# Substitutions in a minibinder against a VapC family toxin

The target was a VapC family toxin from Pseudomonadota, the toxic partner in a type II toxin-antitoxin system.

Target sequence: MLKMTSKAILDTHTFLWFVGGNKAELNQKNISDIEQYANNHSLYLSAISLWEISMLAKKGRITLEIPCLKWIDQAPQMPGLELVPLTPAIAVESAFLPGDFHGDPTDRMIVATARVIQATLITRDVKIINYGQQGYMQTAPL

The starting design was a minibinder of 65 residues.

Starting sequence: QKLAKWEFLAEIYKELQKVSSNASPEELEKLRRKLPRFILRFGLGKASEDDEEDVEEVLEFLRRQ

This is the structural model for those sequences.
């Protein structure tokens, strides 16, 4: 729970909880912190999260009430949110993450995004939180 | 059909973006932040009564423009 970075990036489930208004998963402090990053135009989402959301919808793990592409096109237009593409630097960083991180490819890409843009990753993922505690990145556990 | 309502909400947001920055700028900014979040919640099937009240607030604001 460090407020020292000026930027935050959400992992995929945190983004879904935030935009969906899931108060069972996000308490009021979580919501206020994310809103403050958005208000300061310093909230980020990896483009790989859009792919993950599409796969969740395909698998029936979430239900979209409208065609998937329409929802996905709208998601990065949220004010104060910036979508981060998979740049060459992020792609390389995801393959060469320091230390011993055993996340799946999408976790590695999101962690690499956070590292390259120097953002705090807001997450409940224990593997990512432990990686941050080892000093490899900043995390804000939910 | 949910798609028709979603398209209506998206069009309302486009109209809100066209409003002059000189017309009630604090209210305009508040509404411009609220409506996109509702659009995303609506698409997830998670819209609430508070969200519907926010839509009515946007419509009334636009009528005053």
């Amino acid at each position: 729970m460090l407020k020292m970075t000026s930027k935050a990036i959400l992992d995929t489930h945190t983004f879904l909880w935030f935009v969906g208004g899931n108060k069972a998963e996000l308490n009021q402090k979580n919501i206020s912190d994310i809103e403050q990053y958005a208000n300061n135009h310093s909230l980020y989402l990896s483009a790989i999260s859009l792919w993950e959301i599409s796969m969740l919808a395909k698998k029936g793990r979430i239900t979209l009430e409208i065609p998937c592409l329409k929802w996905i096109d709208q998601a990065p237009q949220m004010p104060g949110l910036e979508l981060v593409p998979l740049t060459p630097a992020i792609a390389v960083e995801s393959a060469f993450l320091p230390g011993d991180f055993h996340g799946d490819p999408t976790d590695r890409m999101i962690v690499a995004t956070a590292r390259v843009i120097q953002a705090t990753l807001i997450t409940r993922d224990v593997k990512i939180i432990n990686y941050g505690q080892q000093g490899y990145m900043q995390t804000a556990p939910l | 059909q949910k798609l028709a309502k979603w398209e209506f909400l998206a069009e309302i947001y486009k109209e809100l973006q066209k409003v002059s920055s000189n017309a009630s700028p604090e209210e305009l900014e508040k509404l411009r932040r609220k409506l996109p979040r509702f659009i995303l919640r609506f698409g997830l099937g998670k819209a609430s009564e508070d969200d519907e009240e926010d839509v009515e607030e946007v419509l009334e604001f636009l009528r005053r423009q």

The site combined a largely nonpolar patch (target V19, G20, I66, W71, A75, M78 and P79) with polar and charged residues (target E35, N39, E65, K70 and Q74). The binder met it with two helices. Every structure was computed, as was every call on binding, and nothing was measured.

Each mutant was compared with its parent, the best design up to that point. Substitutions always refer to binder residues.

## L40→R

Binder L40, in the second helix, lay against target V19, W71, Q74 and A75 and made a backbone hydrogen bond to W71. Following L40→R, the complex showed greatly impaired predicted binding, and the parent stayed.

The mutant had no reliable pose. A charged side chain was probably too costly to bury in this mostly nonpolar patch.

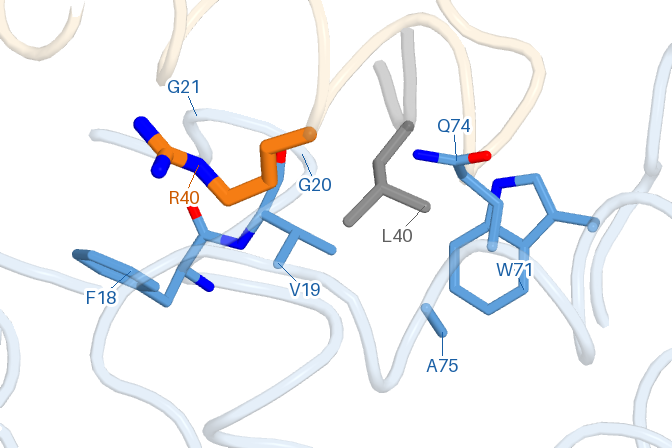
L40→R overlaid on the parent's pose near target V19, W71, Q74 and A75, with the old side chain gray, the new one orange and target residues blue. In every panel, a dashed line is a polar contact in that particular model; only those that persist from model to model count as bonds in the text.

## R33→Q, R37→K, F42→L and L44→I

In the second helix, R33 hydrogen-bonded to target N39, R37 paired with E35 and touched M78, F42 grazed E65, and L44 rested on W71. Together, the substitutions were predicted to hurt binding, and none was kept.

Q33 touched target P79 instead of N39, while K37 kept the salt bridge but left M78. L42 and I44 preserved the old contacts, and binder L3 gained target I66. The lost hydrogen bond may have mattered, but no substitution was tested alone.

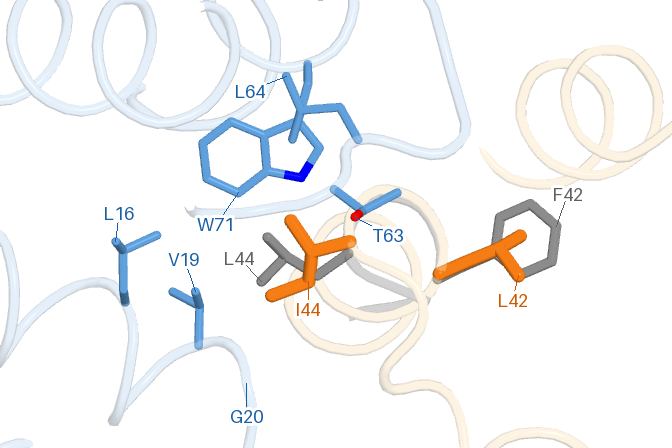
L44→I and F42→L near target V19, L64 and W71.

## R32→Y and R41→Y

Binder R32 brushed target P79, and R41 packed against target G20. The computed call for the two tyrosines was a large loss, so the parent remained.

No dependable pose emerged. Rigid rings may have fitted poorly where flexible arginines had been, and removing their positive charges could also have contributed.

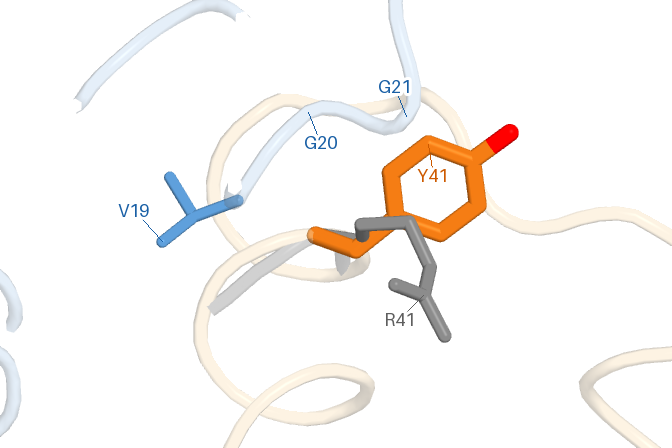
R41→Y beside target V19, G20 and G21.

## R37→K and K46→L

Binder R37 contacted target E35 and M78, while K46, in a loop, touched target G20. Following both substitutions, predicted binding was essentially unchanged, and they were not adopted.

K37 retained the salt bridge and M78 and added target F18. L46 still touched G20, and binder P36 and L40 also reached M78. Lysine apparently could do arginine's job at 37, but the extra contacts brought no evident benefit.

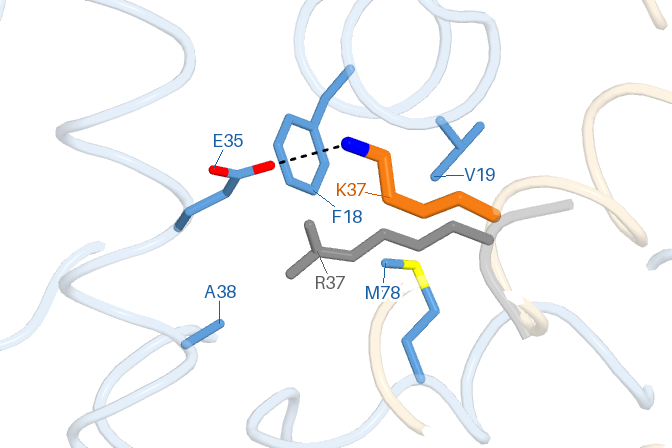
R37→K among target F18, E35 and M78.

## R33→I and F42→K

Binder R33 packed against and hydrogen-bonded to target N39, whereas F42 was only marginally in contact with E65. This pair hurt predicted binding badly and was discarded.

I33, whose side chain cannot hydrogen-bond, only skimmed target N39 and P79, and K42 formed no salt bridge with E65. The loss at 33 was a plausible cause, though removing phenylalanine might also have disturbed the binder's own packing.

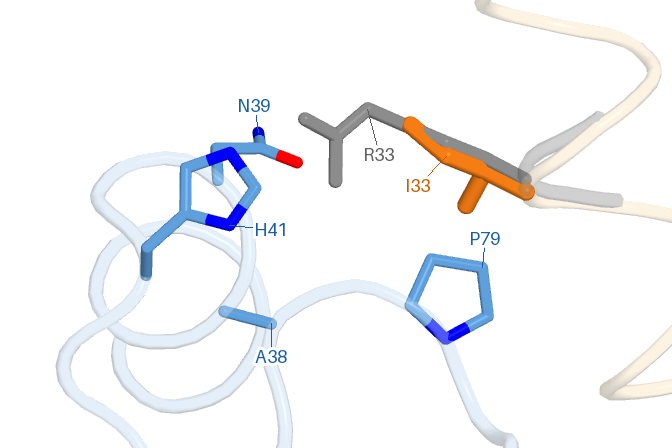
R33→I near target A38, N39, H41 and P79.

## L3→Y, R32→E, L40→M and R41→Q

Binder L3, in the first helix, touched target K70. R32 grazed P79, L40 sat in the patch around V19 and W71, and R41 met G20. The predicted call for the set was a large loss, and the parent stood.

The mutant could not be placed with confidence. Methionine preserved the nonpolar character of position 40, but with so many changes at once, its effect could not be separated.

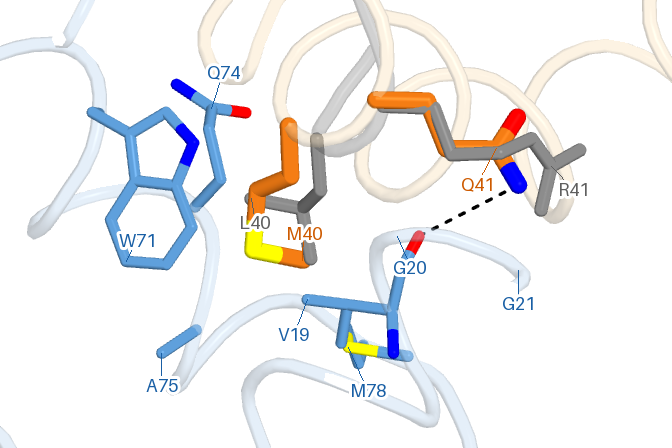
L40→M and R41→Q near target V19, G20, W71 and A75.

## R41→K

Binder R41 lay against target G20, in the second helix's last turn or so. Following R41→K, the modelled complex showed improved binding, and this mutant became the parent.

K41 still touched G20. Binder L44 gained target V19, while R33 stopped packing against N39. Glycine leaves the target's backbone exposed, and lysine's slimmer tip may have fitted there better while preserving the positive charge.

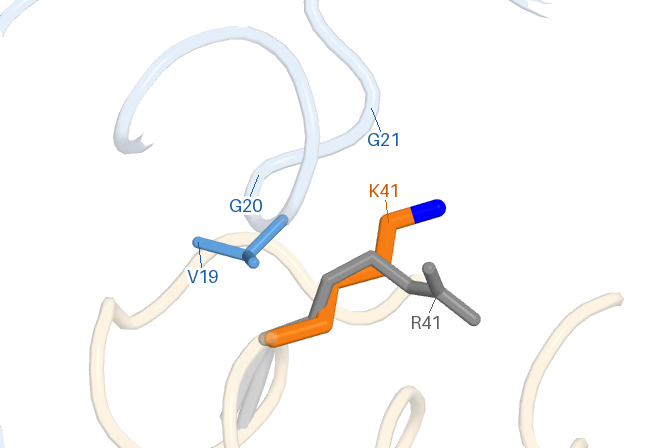
R41→K beside target V19, G20 and G21.

## L3→E, K30→W, P36→K and R37→K

Binder L3 touched target K70, K30 had no stable contact, P36 rested on P79, and R37 met F18, M78 and E35. The combination was predicted to help binding, and all of it was carried forward.

E3 formed a salt bridge with target K70 and touched P67. K36 hydrogen-bonded to Q74 and lay along Q77, M78 and P79. K37 kept arginine's contacts, and W30 made no lasting ones. Binder E29 gained target P79 and a hydrogen bond to H41, while binder I39 left Q74 and L44 left V19.

The new polar pairings were likely contributors, and removing proline may have steadied the helix, but credit belonged to the group.

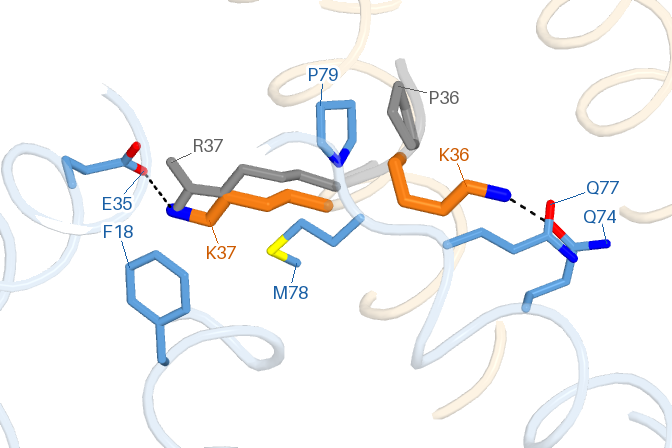
R37→K and P36→K near target F18, E35, Q74, Q77, M78 and P79.

## G43→Q

Binder G43, at the end of the second helix, made a backbone-to-backbone hydrogen bond with target E65. The computed call for G43→Q was a large loss, and glycine stayed.

No trustworthy pose was found. Such a bond requires the chains to approach closely, which probably left too little room for glutamine.

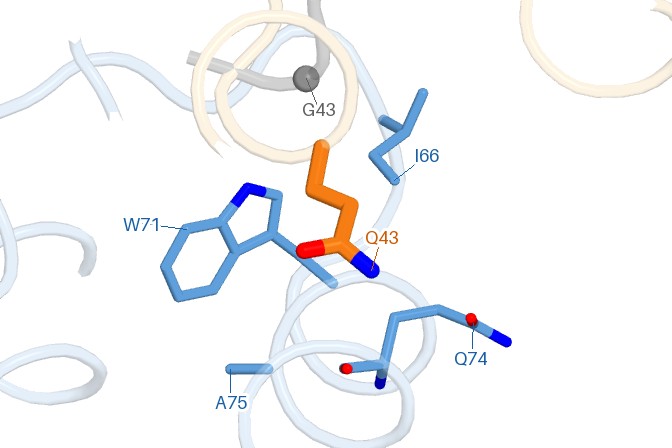
G43→Q overlaid on the parent's pose near target I66 and W71.

## K41→N

Binder K41 packed against target G20. Following K41→N, predicted binding was severely impaired, so lysine was retained.

N41 still touched G20, and binder L44 gained target L64, so the contacts did not explain the loss. Lysine's length or charge may have been important.

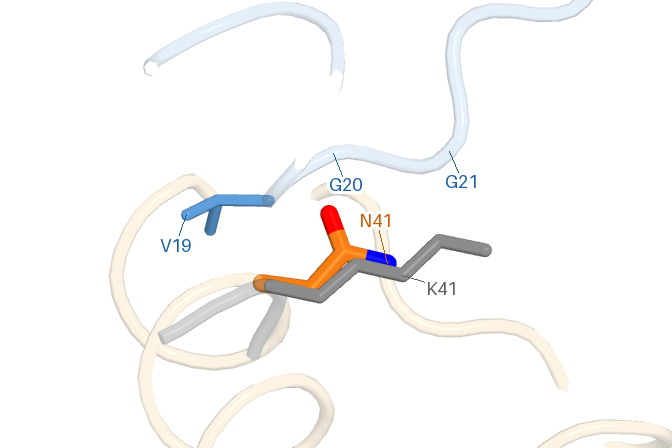
K41→N beside target V19, G20 and G21.

## W6→H and G43→W

Binder W6, in the first helix, covered target I66, K70, W71 and Q74, and G43 bonded to the backbone of E65. These substitutions were predicted to hurt binding greatly and were dropped.

The mutant lacked a convincing pose. Tryptophan probably crowded position 43, and the smaller, more polar histidine may have covered its patch poorly. Either could have sufficed.

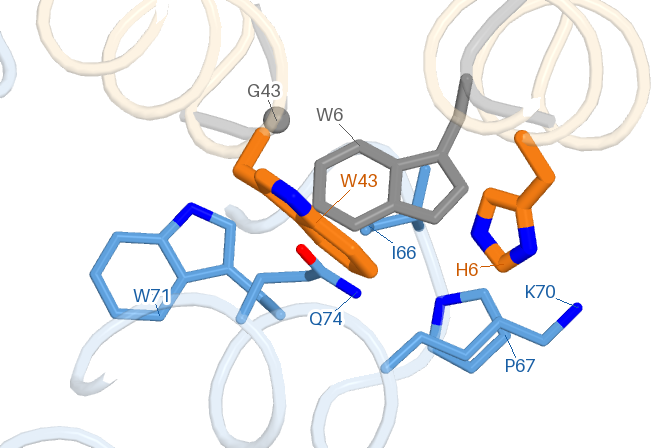
G43→W and W6→H overlaid on the parent's pose near target I66, K70, W71 and Q74.

## K41→F

The parent's K41 had target G20 as its partner. The predicted call for K41→F was a large loss, leaving the parent in place.

No reliable pose resulted, as with the earlier mutant carrying tyrosine here. A bulky, uncharged ring seemed ill suited to this stretch of target backbone.

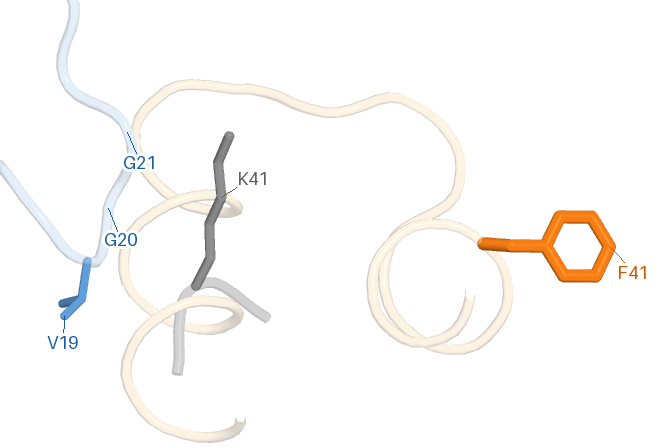
K41→F overlaid on the parent's pose beside target V19, G20 and G21.

## K41→R and G43→A

Binder K41 touched target G20, and G43 hydrogen-bonded to E65. Following the return to arginine and the added alanine, computed binding was much weaker, and neither was kept.

R41 touched G20 and added a hydrogen bond to the backbone of target V19. A43 preserved the E65 bond and touched I66, and binder L44 reached L64. These gains did not account for the result, although arginine had already fared worse than lysine at 41.

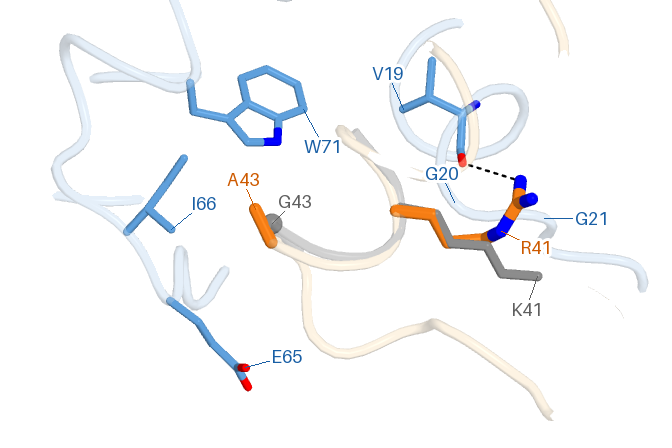
G43→A and K41→R near target V19, G20, E65 and I66.

## K41→M and G45→Y

Binder K41 rested on target G20, while G45, in the following loop, scarcely reached E65. The pair hurt predicted binding heavily and was set aside.

Both new residues kept those contacts, but binder K2 lost a salt bridge with target E65. Methionine resembles lysine in shape but has no charge, which again suggested that charge mattered at 41. Tyrosine could equally have strained the loop.

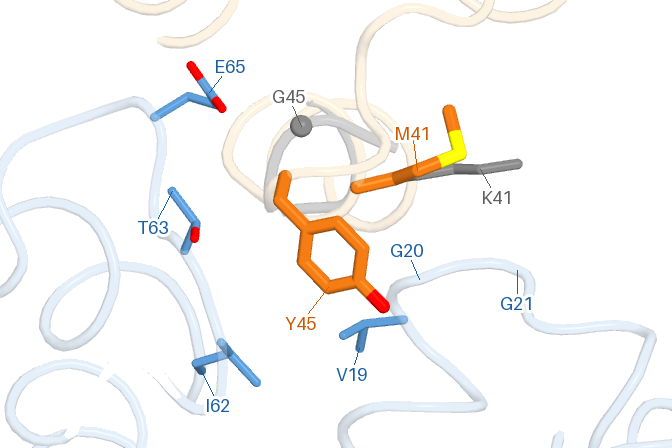
K41→M and G45→Y near target G20, T63 and E65.

## W6→F and A10→L

Binder W6 lay on target I66, K70, W71 and Q74, while A10, a helical turn away, had no consistent contact. The computed call for this pair was a gain, and the mutant became the parent.

F6 kept all of tryptophan's partners, L10 reached target Q74, and binder E3 added packing against K70. The smaller ring and larger neighbour may have shared the surface more snugly, though neither was tested alone.

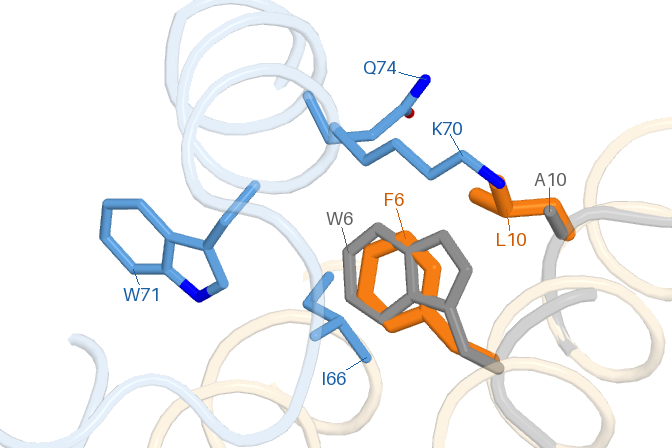
W6→F and A10→L against target I66, K70, W71 and Q74.

## S20→K

Binder S20 sat in the loop between the helices, with no steady hold on the target. Following S20→K, predicted binding was about the same, and serine stayed.

Lysine found no partner either, probably because this position lay too far from the interface.

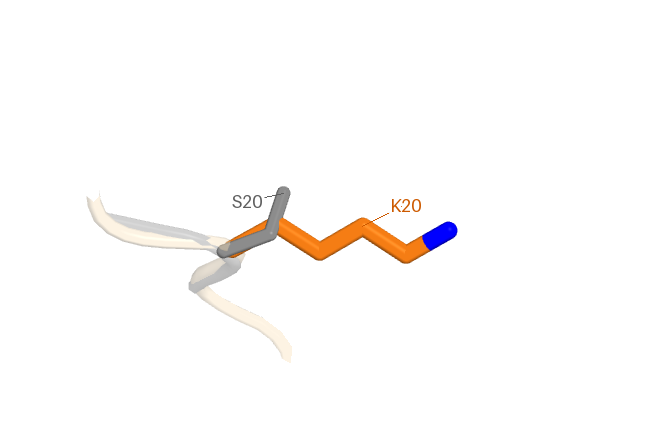
S20→K, with no target residue close enough to be drawn.

## E7→D and G43→A

Binder E7 formed a salt bridge with target K70, and G43 bonded to the backbone of E65. Together, these substitutions left predicted binding much as it was, and the parent was retained.

D7 kept the salt bridge, and A43 kept the backbone bond while touching target I66. Binder E3 lost its packing against K70. A methyl group thus seemed tolerable at 43, pointing to arginine as the likelier problem in the earlier K41→R and G43→A mutant, although the parents differed.

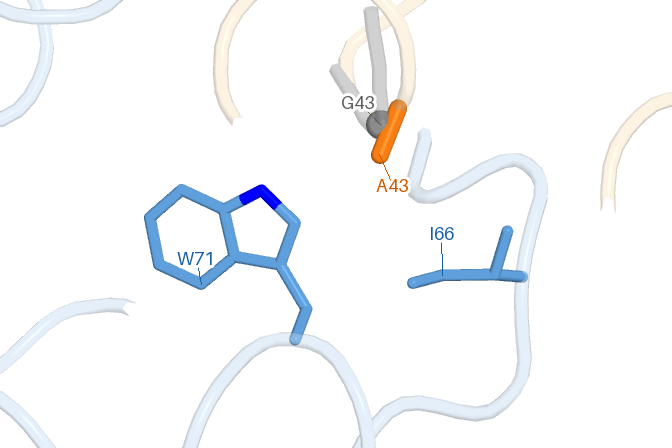
G43→A near target I66 and W71.

## The final design

The best design was the W6→F and A10→L mutant, which also carried L3→E, K30→W, P36→K, R37→K and R41→K. Its interface was modelled with confidence, and its predicted binding was far better than the starting design's.

Final sequence: QKEAKFEFLLEIYKELQKVSSNASPEELEWLRRKLKKFILKFGLGKASEDDEEDVEEVLEFLRRQ

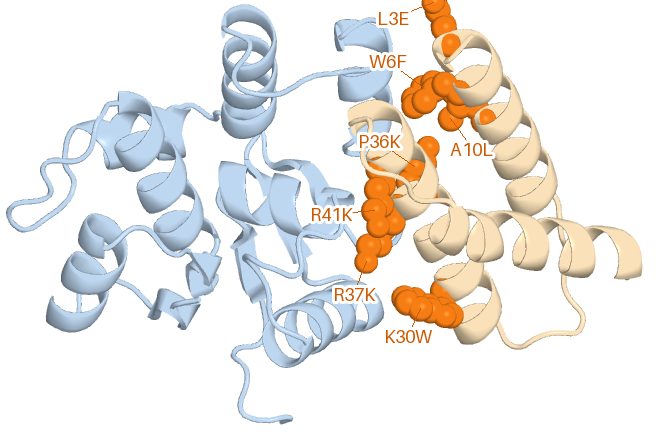
The final complex, with the target pale blue, the binder pale orange and side chains that differ from the start as orange spheres.

## What this target wanted from a binder

The predictions favored a nonpolar centre, with binder L40 on target V19, W71 and A75, L44 on W71, F6 across I66, K70, W71 and Q74, and L10 beside Q74.

Around it, they favored complementary polar side chains. Acidic binder residues at 3 and 7 paired with target K70, K2 paired with E65, and R33 and K37 paired with E35. R33 also hydrogen-bonded to target N39 and the P79 backbone, K36 to Q74, and E29 to H41, while W30 ended up against E35. Support for these positions came from grouped substitutions or modelled contacts alone.

The clearest predicted preferences were lysine at binder position 41, against target G20, and a very small residue at 43, glycine or possibly alanine, where the backbone met target E65. The predictions argued against arginine at 40, uncharged residues at 41, large side chains at 43 and, less certainly, replacing R33. Extra contacts alone did not guarantee better predicted binding.